# Antibody mutations at the surface of a glutaredoxin-like protein

Target, a glutaredoxin-like protein: MRQPNVTVYGSAACPDTQRARDFLDAQSVAYEYKDVDESPELNPYLADLNHGTRVIPTIRLNNMILINPSEQELSRELKSVTSLIDNQGGS

Starting antibody Fv: VH: QVQLLESGAVLARPGTSVKISCKASGFSITDYYMHWVKQRPGQGLEWIGGNYPGNGKKMYDPKFQGRVTITADTSTSTVFMELSSLRSEDTAVYYCARFSQLEPEYWGQGTLVTVSS VL: DIQMTQSPSSLSASVGDRVTITCKASQDIYIFVSWYQQKPEKAPKSLIYYEDILEDGVPSRFSGSGSGTDYTLTISSLQPEDFATYYCLQRYSIPSTFGGGTKVEIK

Structure prediction before any mutation:
Amino acid sequence: MRQPNVTVYGSAACPDTQRARDFLDAQSVAYEYKDVDESPELNPYLADLNHGTRVIPTIRLNNMILINPSEQELSRELKSVTSLIDNQGGS
Amino acid sequence: QVQLLESGAVLARPGTSVKISCKASGFSITDYYMHWVKQRPGQGLEWIGGNYPGNGKKMYDPKFQGRVTITADTSTSTVFMELSSLRSEDTAVYYCARFSQLEPEYWGQGTLVTVSS
Amino acid sequence: DIQMTQSPSSLSASVGDRVTITCKASQDIYIFVSWYQQKPEKAPKSLIYYEDILEDGVPSRFSGSGSGTDYTLTISSLQPEDFATYYCLQRYSIPSTFGGGTKVEIK
């Protein structure tokens, strides 16, 4: 994979969602954004990912689910994904 | 082969506008963040802003927010930076660049803009 | 805005020398630092990103290290083609900001 497969689940009204999106944009990390206000059926799915409690933002990074991650957590996981792809010799 | 080719040097008067193009080949600009960097003669590098043409998102340094417009034309694979209300301190080389966390960065050759009265 | 304080502003070195360039960020940037080489009248060339990952084709004599606010570019054995100006860039927060540059000159 040339880029990590990133999905941000959140809401335009959620400041934590906006901070996460701004952070990914600053890193030049492409992501798909899914808004729970536009697609309320996402809320049960997100709750299931976090032991019955819906949390936003929730970020999927390839196969990993990050529940309202800190910038430190996101940084660590992004570098990890990048290092694995580099070692696979993509070019 | 990835290449970014910028438009030619510009001689402009204060108070006018300039629009610089950055034509991409070897990749789809809808898949990458594209950035612009300023360098005044004999000085260091300064980030201006960028965009993600795939969804139209734009980012600007607040110092340039009111005077810079970054756009893209995906049908011609070209990104543009327009700088308005030109001043003498806008005399600089302007680079476009492609950023990716997973692939090499590429830079245009730079466009010299000279603002003189 | 995050300030990147790069030092030294210039240095003189001989072929074969070990060269160390540092950048200090005004706040934690969580390894989101890149390093660039620029020769006169040329566009910058990316060397390192994510603190210590070399771009494809960059010689192994270049290395990066650091954490928190303090980051370092090292050239283990300087070669004639390495005389250039080097910049760090933080990509943690908008606006992205460059260090002031380090000119590496022939002694």

The site spanned two helical stretches of the target, Arg21–Gln27 and Glu71–Asp86, along with the N-terminal loop and the loop and strand from Ser28 to Tyr33. Antibody residues are labelled heavy or light and numbered sequentially along each chain; unlabelled residues belong to the target.

The structures were modelled, so every binding effect here is a prediction, not a measurement. Each design was made from and compared with the best one so far, called the template. The starting antibody could not be placed on the target with confidence.

## Light Tyr30Leu

Light Tyr30Leu, in CDR-L1, ranked better and became the template. The antibody now had a defined pose, with the leucine against Glu71 and Gln72 and its backbone hydrogen-bonded to Ser75. The smaller side chain may have fitted the helix more easily, though there was no reliable earlier pose for comparison.

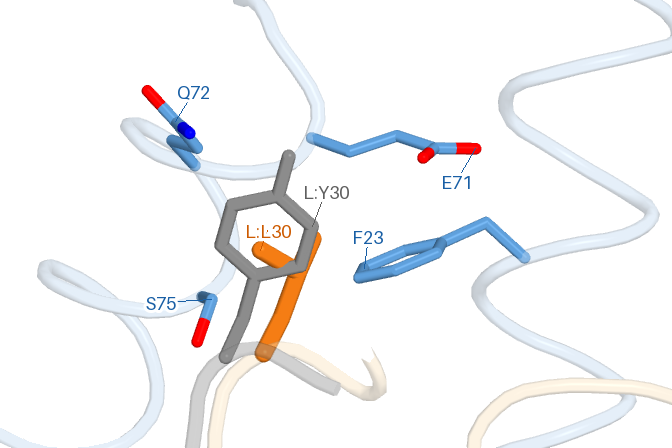
Light Tyr30Leu near Glu71, Gln72 and Ser75, with the old side chain gray, the new one orange and target residues blue. Dashes in these pictures mark polar contacts in a single prediction; the text goes by what most predictions agree on, which may be fewer bonds.

## Heavy Tyr33Lys/Phe99Asp/Glu103Asn

Heavy Tyr33Lys/Phe99Asp/Glu103Asn ranked far worse and was dropped. No reliable pose remained. In CDR-H1, heavy Tyr33 had hydrogen-bonded to Asp25 and lain against Asp25, Ser28 and Val29. In CDR-H3, heavy Phe99 had only grazed Ser28, while heavy Glu103 had hydrogen-bonded to the Gln3 backbone. Losing the tyrosine was a plausible cause, but no mutation was tested alone.

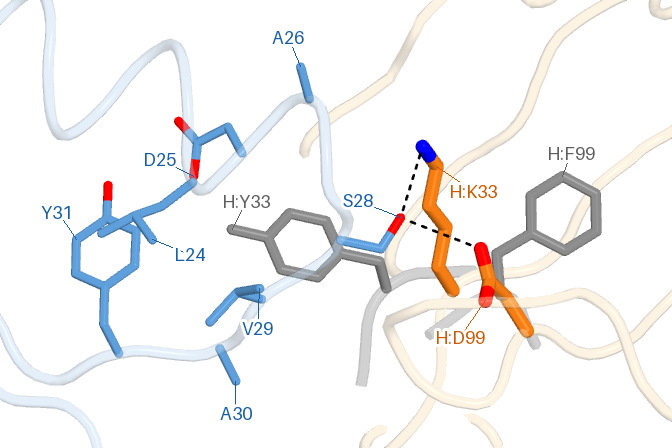
Heavy Tyr33Lys/Phe99Asp beside Asp25, Ser28 and Val29.

## Heavy Tyr52Met and light Tyr49Leu

Heavy Tyr52Met with light Tyr49Leu was predicted to be harmless but no improvement, so the template stayed. The CDR-H2 methionine kept little of the tyrosine's contact with Ala30, and the framework leucine lost touch with Thr82. Either those contacts mattered little, or gains such as a salt bridge from heavy Lys57 to Asp22 offset them.

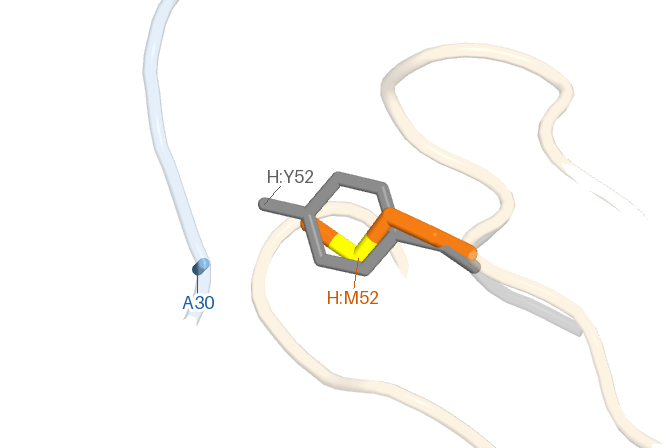
Heavy Tyr52Met next to Ala30.

## Heavy Ser100Thr/Leu102Glu and light Ser96Trp

These mutations in CDR-H3 and CDR-L3 ranked better, and all were kept. Heavy Thr100 rested on Gln3, whereas serine had only brushed Gln27 and Ser28. Heavy position 102 traded packing on Pro4, Val29 and Leu78 for contact with Thr82 and a salt bridge to Arg2. Light Trp96 reached Ala26 and hydrogen-bonded to its backbone, where serine had made no lasting contact. Any of these could have contributed.

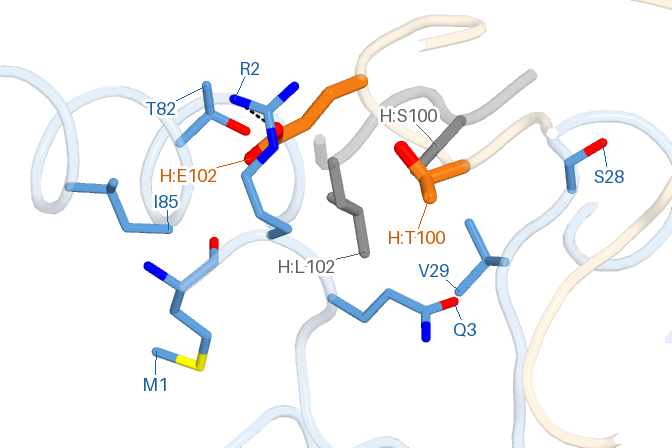
Heavy Leu102Glu/Ser100Thr near Arg2, Gln3 and Thr82.

## Heavy Asn55Gln/Gln101Leu

Heavy Asn55Gln/Gln101Leu was predicted to weaken binding and was discarded. In CDR-H2, the longer heavy Gln55 reached the Tyr31 backbone, which asparagine had not. Heavy Leu101 touched Val29 and Leu78, but gave up glutamine's packing on Pro4 and its hydrogen bonds to the Arg2 and Ser28 backbones. Those losses may have outweighed the gains in this template.

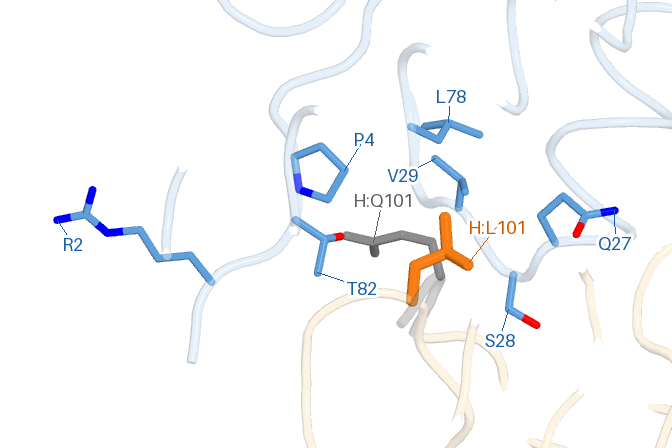
Heavy Gln101Leu among Arg2, Pro4, Val29 and Leu78.

## Light Phe32Asn/Tyr92Gln

Light Phe32Asn/Tyr92Gln was predicted to be helpful and became the template. Both aromatic rings had packed on Phe23, with light Phe32 also covering Gln27 and Ser75. Their replacements made fewer contacts: light Asn32 in CDR-L1 hydrogen-bonded to Ser75, and light Gln92 in CDR-L3 preserved the hydrogen bond to Glu71. Smaller amides may have suited this partly polar patch. Elsewhere, heavy Gln101 gained a hydrogen bond to Thr82, and light Tyr49 one to Asp86.

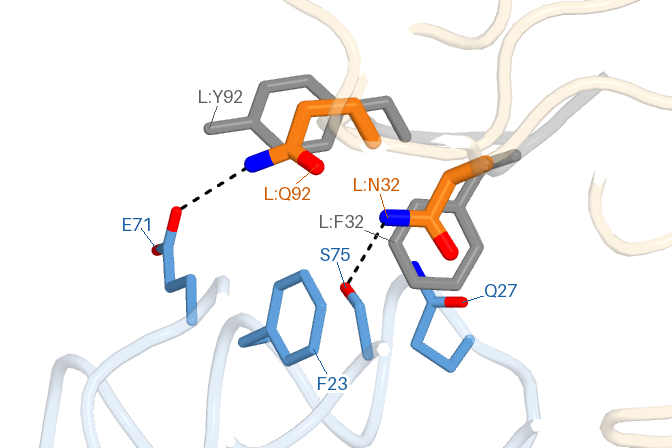
Light Tyr92Gln/Phe32Asn facing Phe23, Gln27, Glu71 and Ser75.

## Light Ile53Asp

Light Ile53Asp, in CDR-L2, ranked worse and was not kept. Isoleucine had packed on Lys79 and Thr82. Aspartate instead formed a salt bridge with Lys79 and a hydrogen bond to Ser83, but light Glu51 lost its own bridge to Lys79. The mutation apparently sacrificed packing just to swap one ion pair for another.

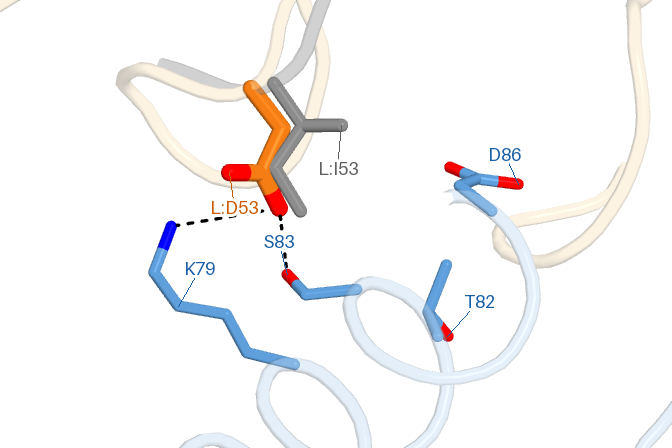
Light Ile53Asp near Lys79, Thr82 and Ser83.

## Light Val33Leu/Ile53Asp

Light Val33Leu/Ile53Asp was predicted to be harmful, leaving the template unchanged. Neither residue at light position 33, in CDR-L1, held a contact with the target. Light Asp53 again lost the isoleucine's packing and took over Lys79 from light Glu51, supporting the same explanation.

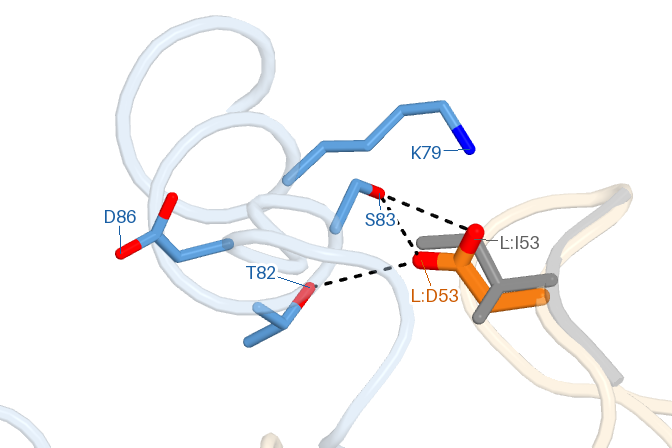
Light Ile53Asp beside Lys79 and Thr82.

## Heavy Thr100Ser and light Asn32Phe

Reverting heavy Thr100 to serine and light Asn32 to phenylalanine ranked far worse, so both stayed as they were. The serine lost Gln3, as did heavy Tyr32. The phenylalanine recovered its packing on Phe23, Gln27 and Ser75 but lost the Ser75 hydrogen bond. Restoring the ring's contacts was not enough, although the pair could not show which reversion cost more.

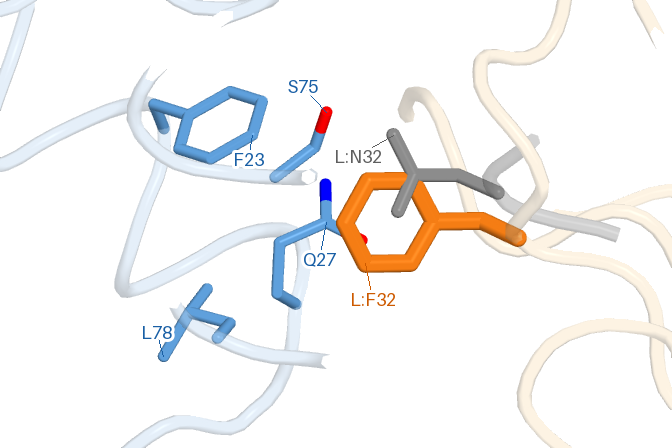
Light Asn32Phe against Phe23, Gln27 and Ser75.

## Heavy Glu105Tyr and light Ile31Tyr/Tyr50Asp

This combination was predicted to weaken binding greatly and was dropped. Heavy position 105, in CDR-H3, stayed off the target. Light Tyr31 lost isoleucine's contact with Lys79. In CDR-L2, light Asp50 still touched Lys79, but lacked tyrosine's packing on Leu78 and its backbone hydrogen bond to Lys79. Heavy Tyr33 also let go of Asp25, suggesting that the whole pose had shifted.

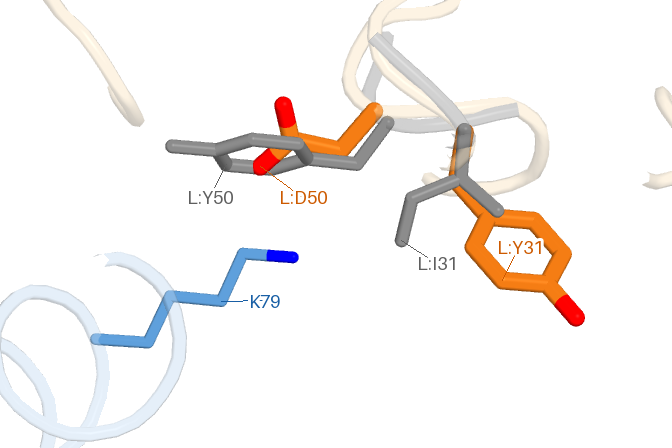
Light Tyr50Asp/Ile31Tyr near Lys79, with the old antibody laid onto the new pose.

## Heavy Arg98His and light Ile31Val/Tyr50Glu

Together, these mutations ranked far worse and were rejected. Heavy position 98, in CDR-H3, made no lasting target contact before or after. Light Val31 lost Lys79, and light Glu50 gained a salt bridge to it while losing Leu78. Heavy Tyr33 again came off Asp25. Charge pairing seemed a poor substitute for packing here, though light positions 31 and 50 had changed together both times.

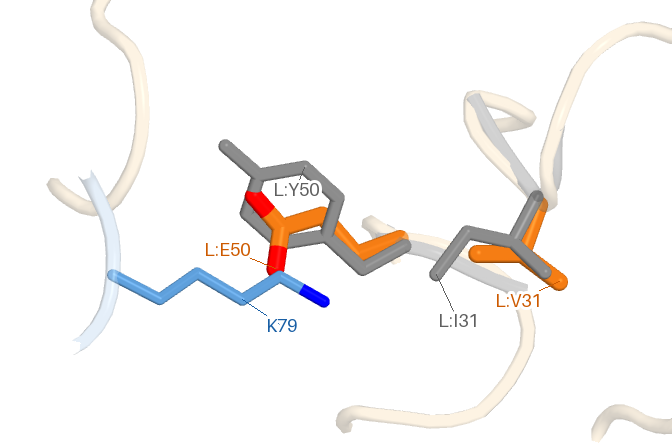
Light Tyr50Glu/Ile31Val near Lys79, with the old antibody laid onto the new pose.

## Heavy Tyr33Trp/Glu102Val and light Arg91Gln

The predicted effect of these mutations was harmful, and the template stood. Heavy Trp33 still covered Asp25 and Ser28 but lost tyrosine's hydrogen bonds to Asp25 and the Val29 backbone. Heavy Val102 touched Pro4 instead of Thr82 and removed a negative charge near Asp86. In CDR-L3, light Gln91 kept its own backbone bond to Gln27 but lost arginine's bond to that residue's backbone. The missing hydrogen bonds may have cost more than the relieved repulsion gained.

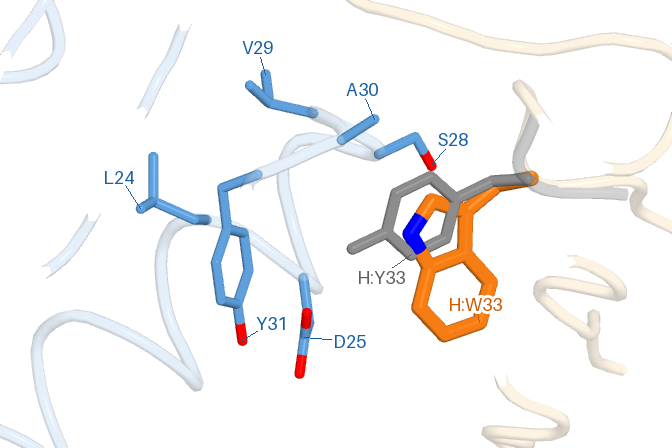
Heavy Tyr33Trp beside Asp25, Ser28 and Val29.

## Heavy Gln101Leu and light Ile94Leu

Heavy Gln101Leu with light Ile94Leu was predicted to strengthen binding, and both were carried forward. Heavy Leu101 gave up hydrogen bonds to Thr82 and the Leu78 backbone, but packed on Pro4, Val29, Leu78 and Thr82, a largely nonpolar pocket. Light Leu94, in CDR-L3, added Asp25 to its Ala26 contact.

Heavy Gln101Leu had earlier been part of a design that ranked worse. This time it kept Pro4 and reached Thr82, which might explain the difference, but both the template and the accompanying mutation had changed.

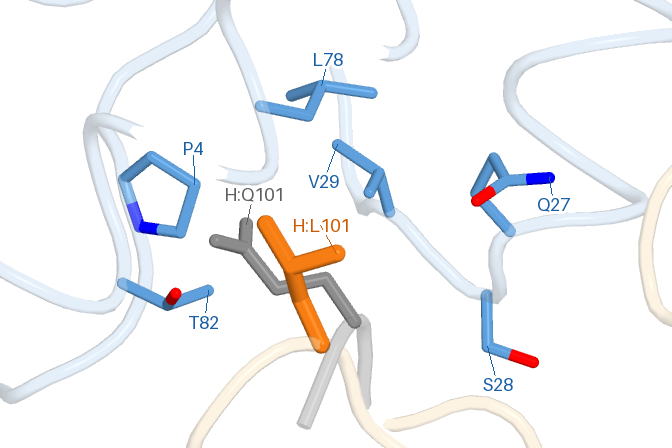
Heavy Gln101Leu among Pro4, Val29, Leu78 and Thr82.

## Heavy Asn55Gln/Phe99Ala/Glu103Gly

Heavy Asn55Gln/Phe99Ala/Glu103Gly ranked better and became the template. Heavy Gln55 hydrogen-bonded to the Tyr31 backbone and now also to Arg21, where asparagine had engaged neither. Heavy Ala99 grazed Ser28 just as phenylalanine had, and heavy Gly103 lost a hydrogen bond to the Arg2 backbone. Meanwhile, heavy Thr100 regained Gln3 and heavy Leu101 left Val29. The benefit could have come from the new hydrogen bonds or from a less crowded CDR-H3.

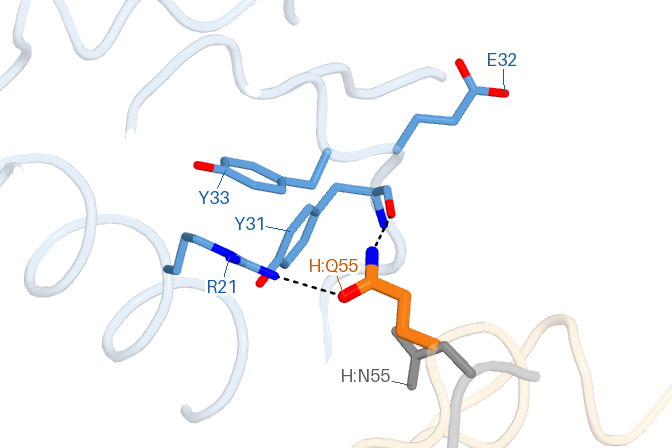
Heavy Asn55Gln near Arg21 and Tyr31.

## Heavy Gln55Leu

Heavy Gln55Leu ranked about the same and was not adopted. Leucine replaced the hydrogen bonds to Arg21 and Tyr31 with packing on Tyr31 and Tyr33. Those bonds therefore seemed replaceable, with this edge of the site accepting either chemistry.

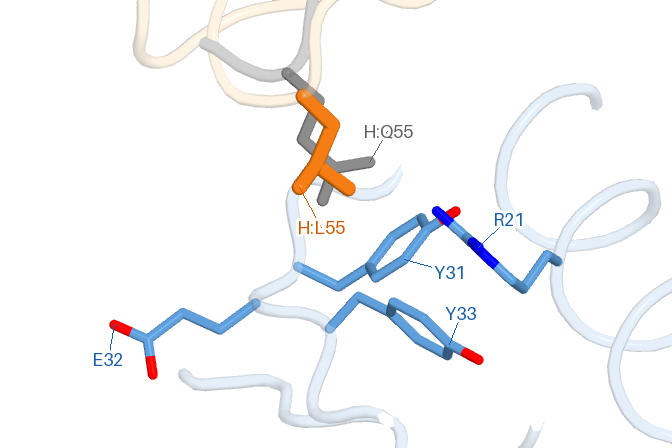
Heavy Gln55Leu beside Arg21, Tyr31 and Tyr33.

## The best design and what the target favored

The best design carried heavy Asn55Gln/Phe99Ala/Ser100Thr/Gln101Leu/Leu102Glu/Glu103Gly and light Tyr30Leu/Phe32Asn/Tyr92Gln/Ile94Leu/Ser96Trp. It ranked far better than the start, and its modelled interface was confident.

Final sequence: VH: QVQLLESGAVLARPGTSVKISCKASGFSITDYYMHWVKQRPGQGLEWIGGNYPGQGKKMYDPKFQGRVTITADTSTSTVFMELSSLRSEDTAVYYCARATLEGPEYWGQGTLVTVSS VL: DIQMTQSPSSLSASVGDRVTITCKASQDILINVSWYQQKPEKAPKSLIYYEDILEDGVPSRFSGSGSGTDYTLTISSLQPEDFATYYCLQRQSLPWTFGGGTKVEIK

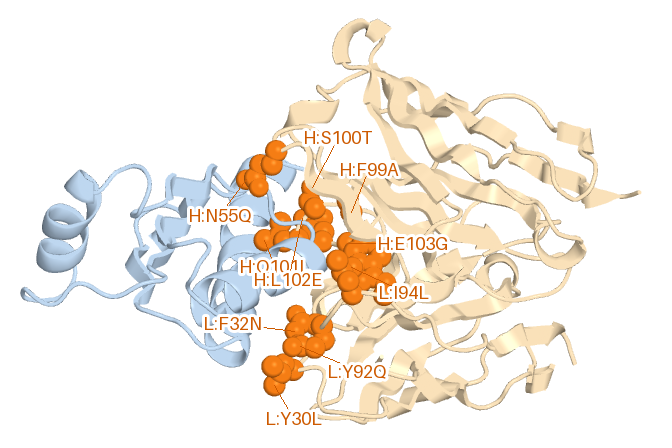
The final complex, with the target pale blue, the antibody pale orange and side chains that differ from the start shown as orange spheres.

Around Asp25–Val29, the predictions favored side chains that both packed and hydrogen-bonded, namely heavy Tyr33 and light Trp96, supported by light Arg91 and light Leu94. In CDR-H3, they favored heavy Thr100 at Gln3 and, in the later template, heavy Leu101 against Pro4, Leu78 and Thr82. Along Glu71–Ser75, they favored light Leu30 and the amides light Asn32 and Gln92 over aromatic rings. Most of these preferences came from grouped mutations, so they are less certain individually. Heavy positions 52 and 55 and light position 49 appeared tolerant.

Around Lys79, the predictions favored packing by light Ile31, Tyr50 and Ile53, with light Glu51 and Asp52 supplying the salt bridges. The clearest thing to avoid was trading that packing for another acidic side chain: every design that did so ranked worse, even when a new salt bridge formed.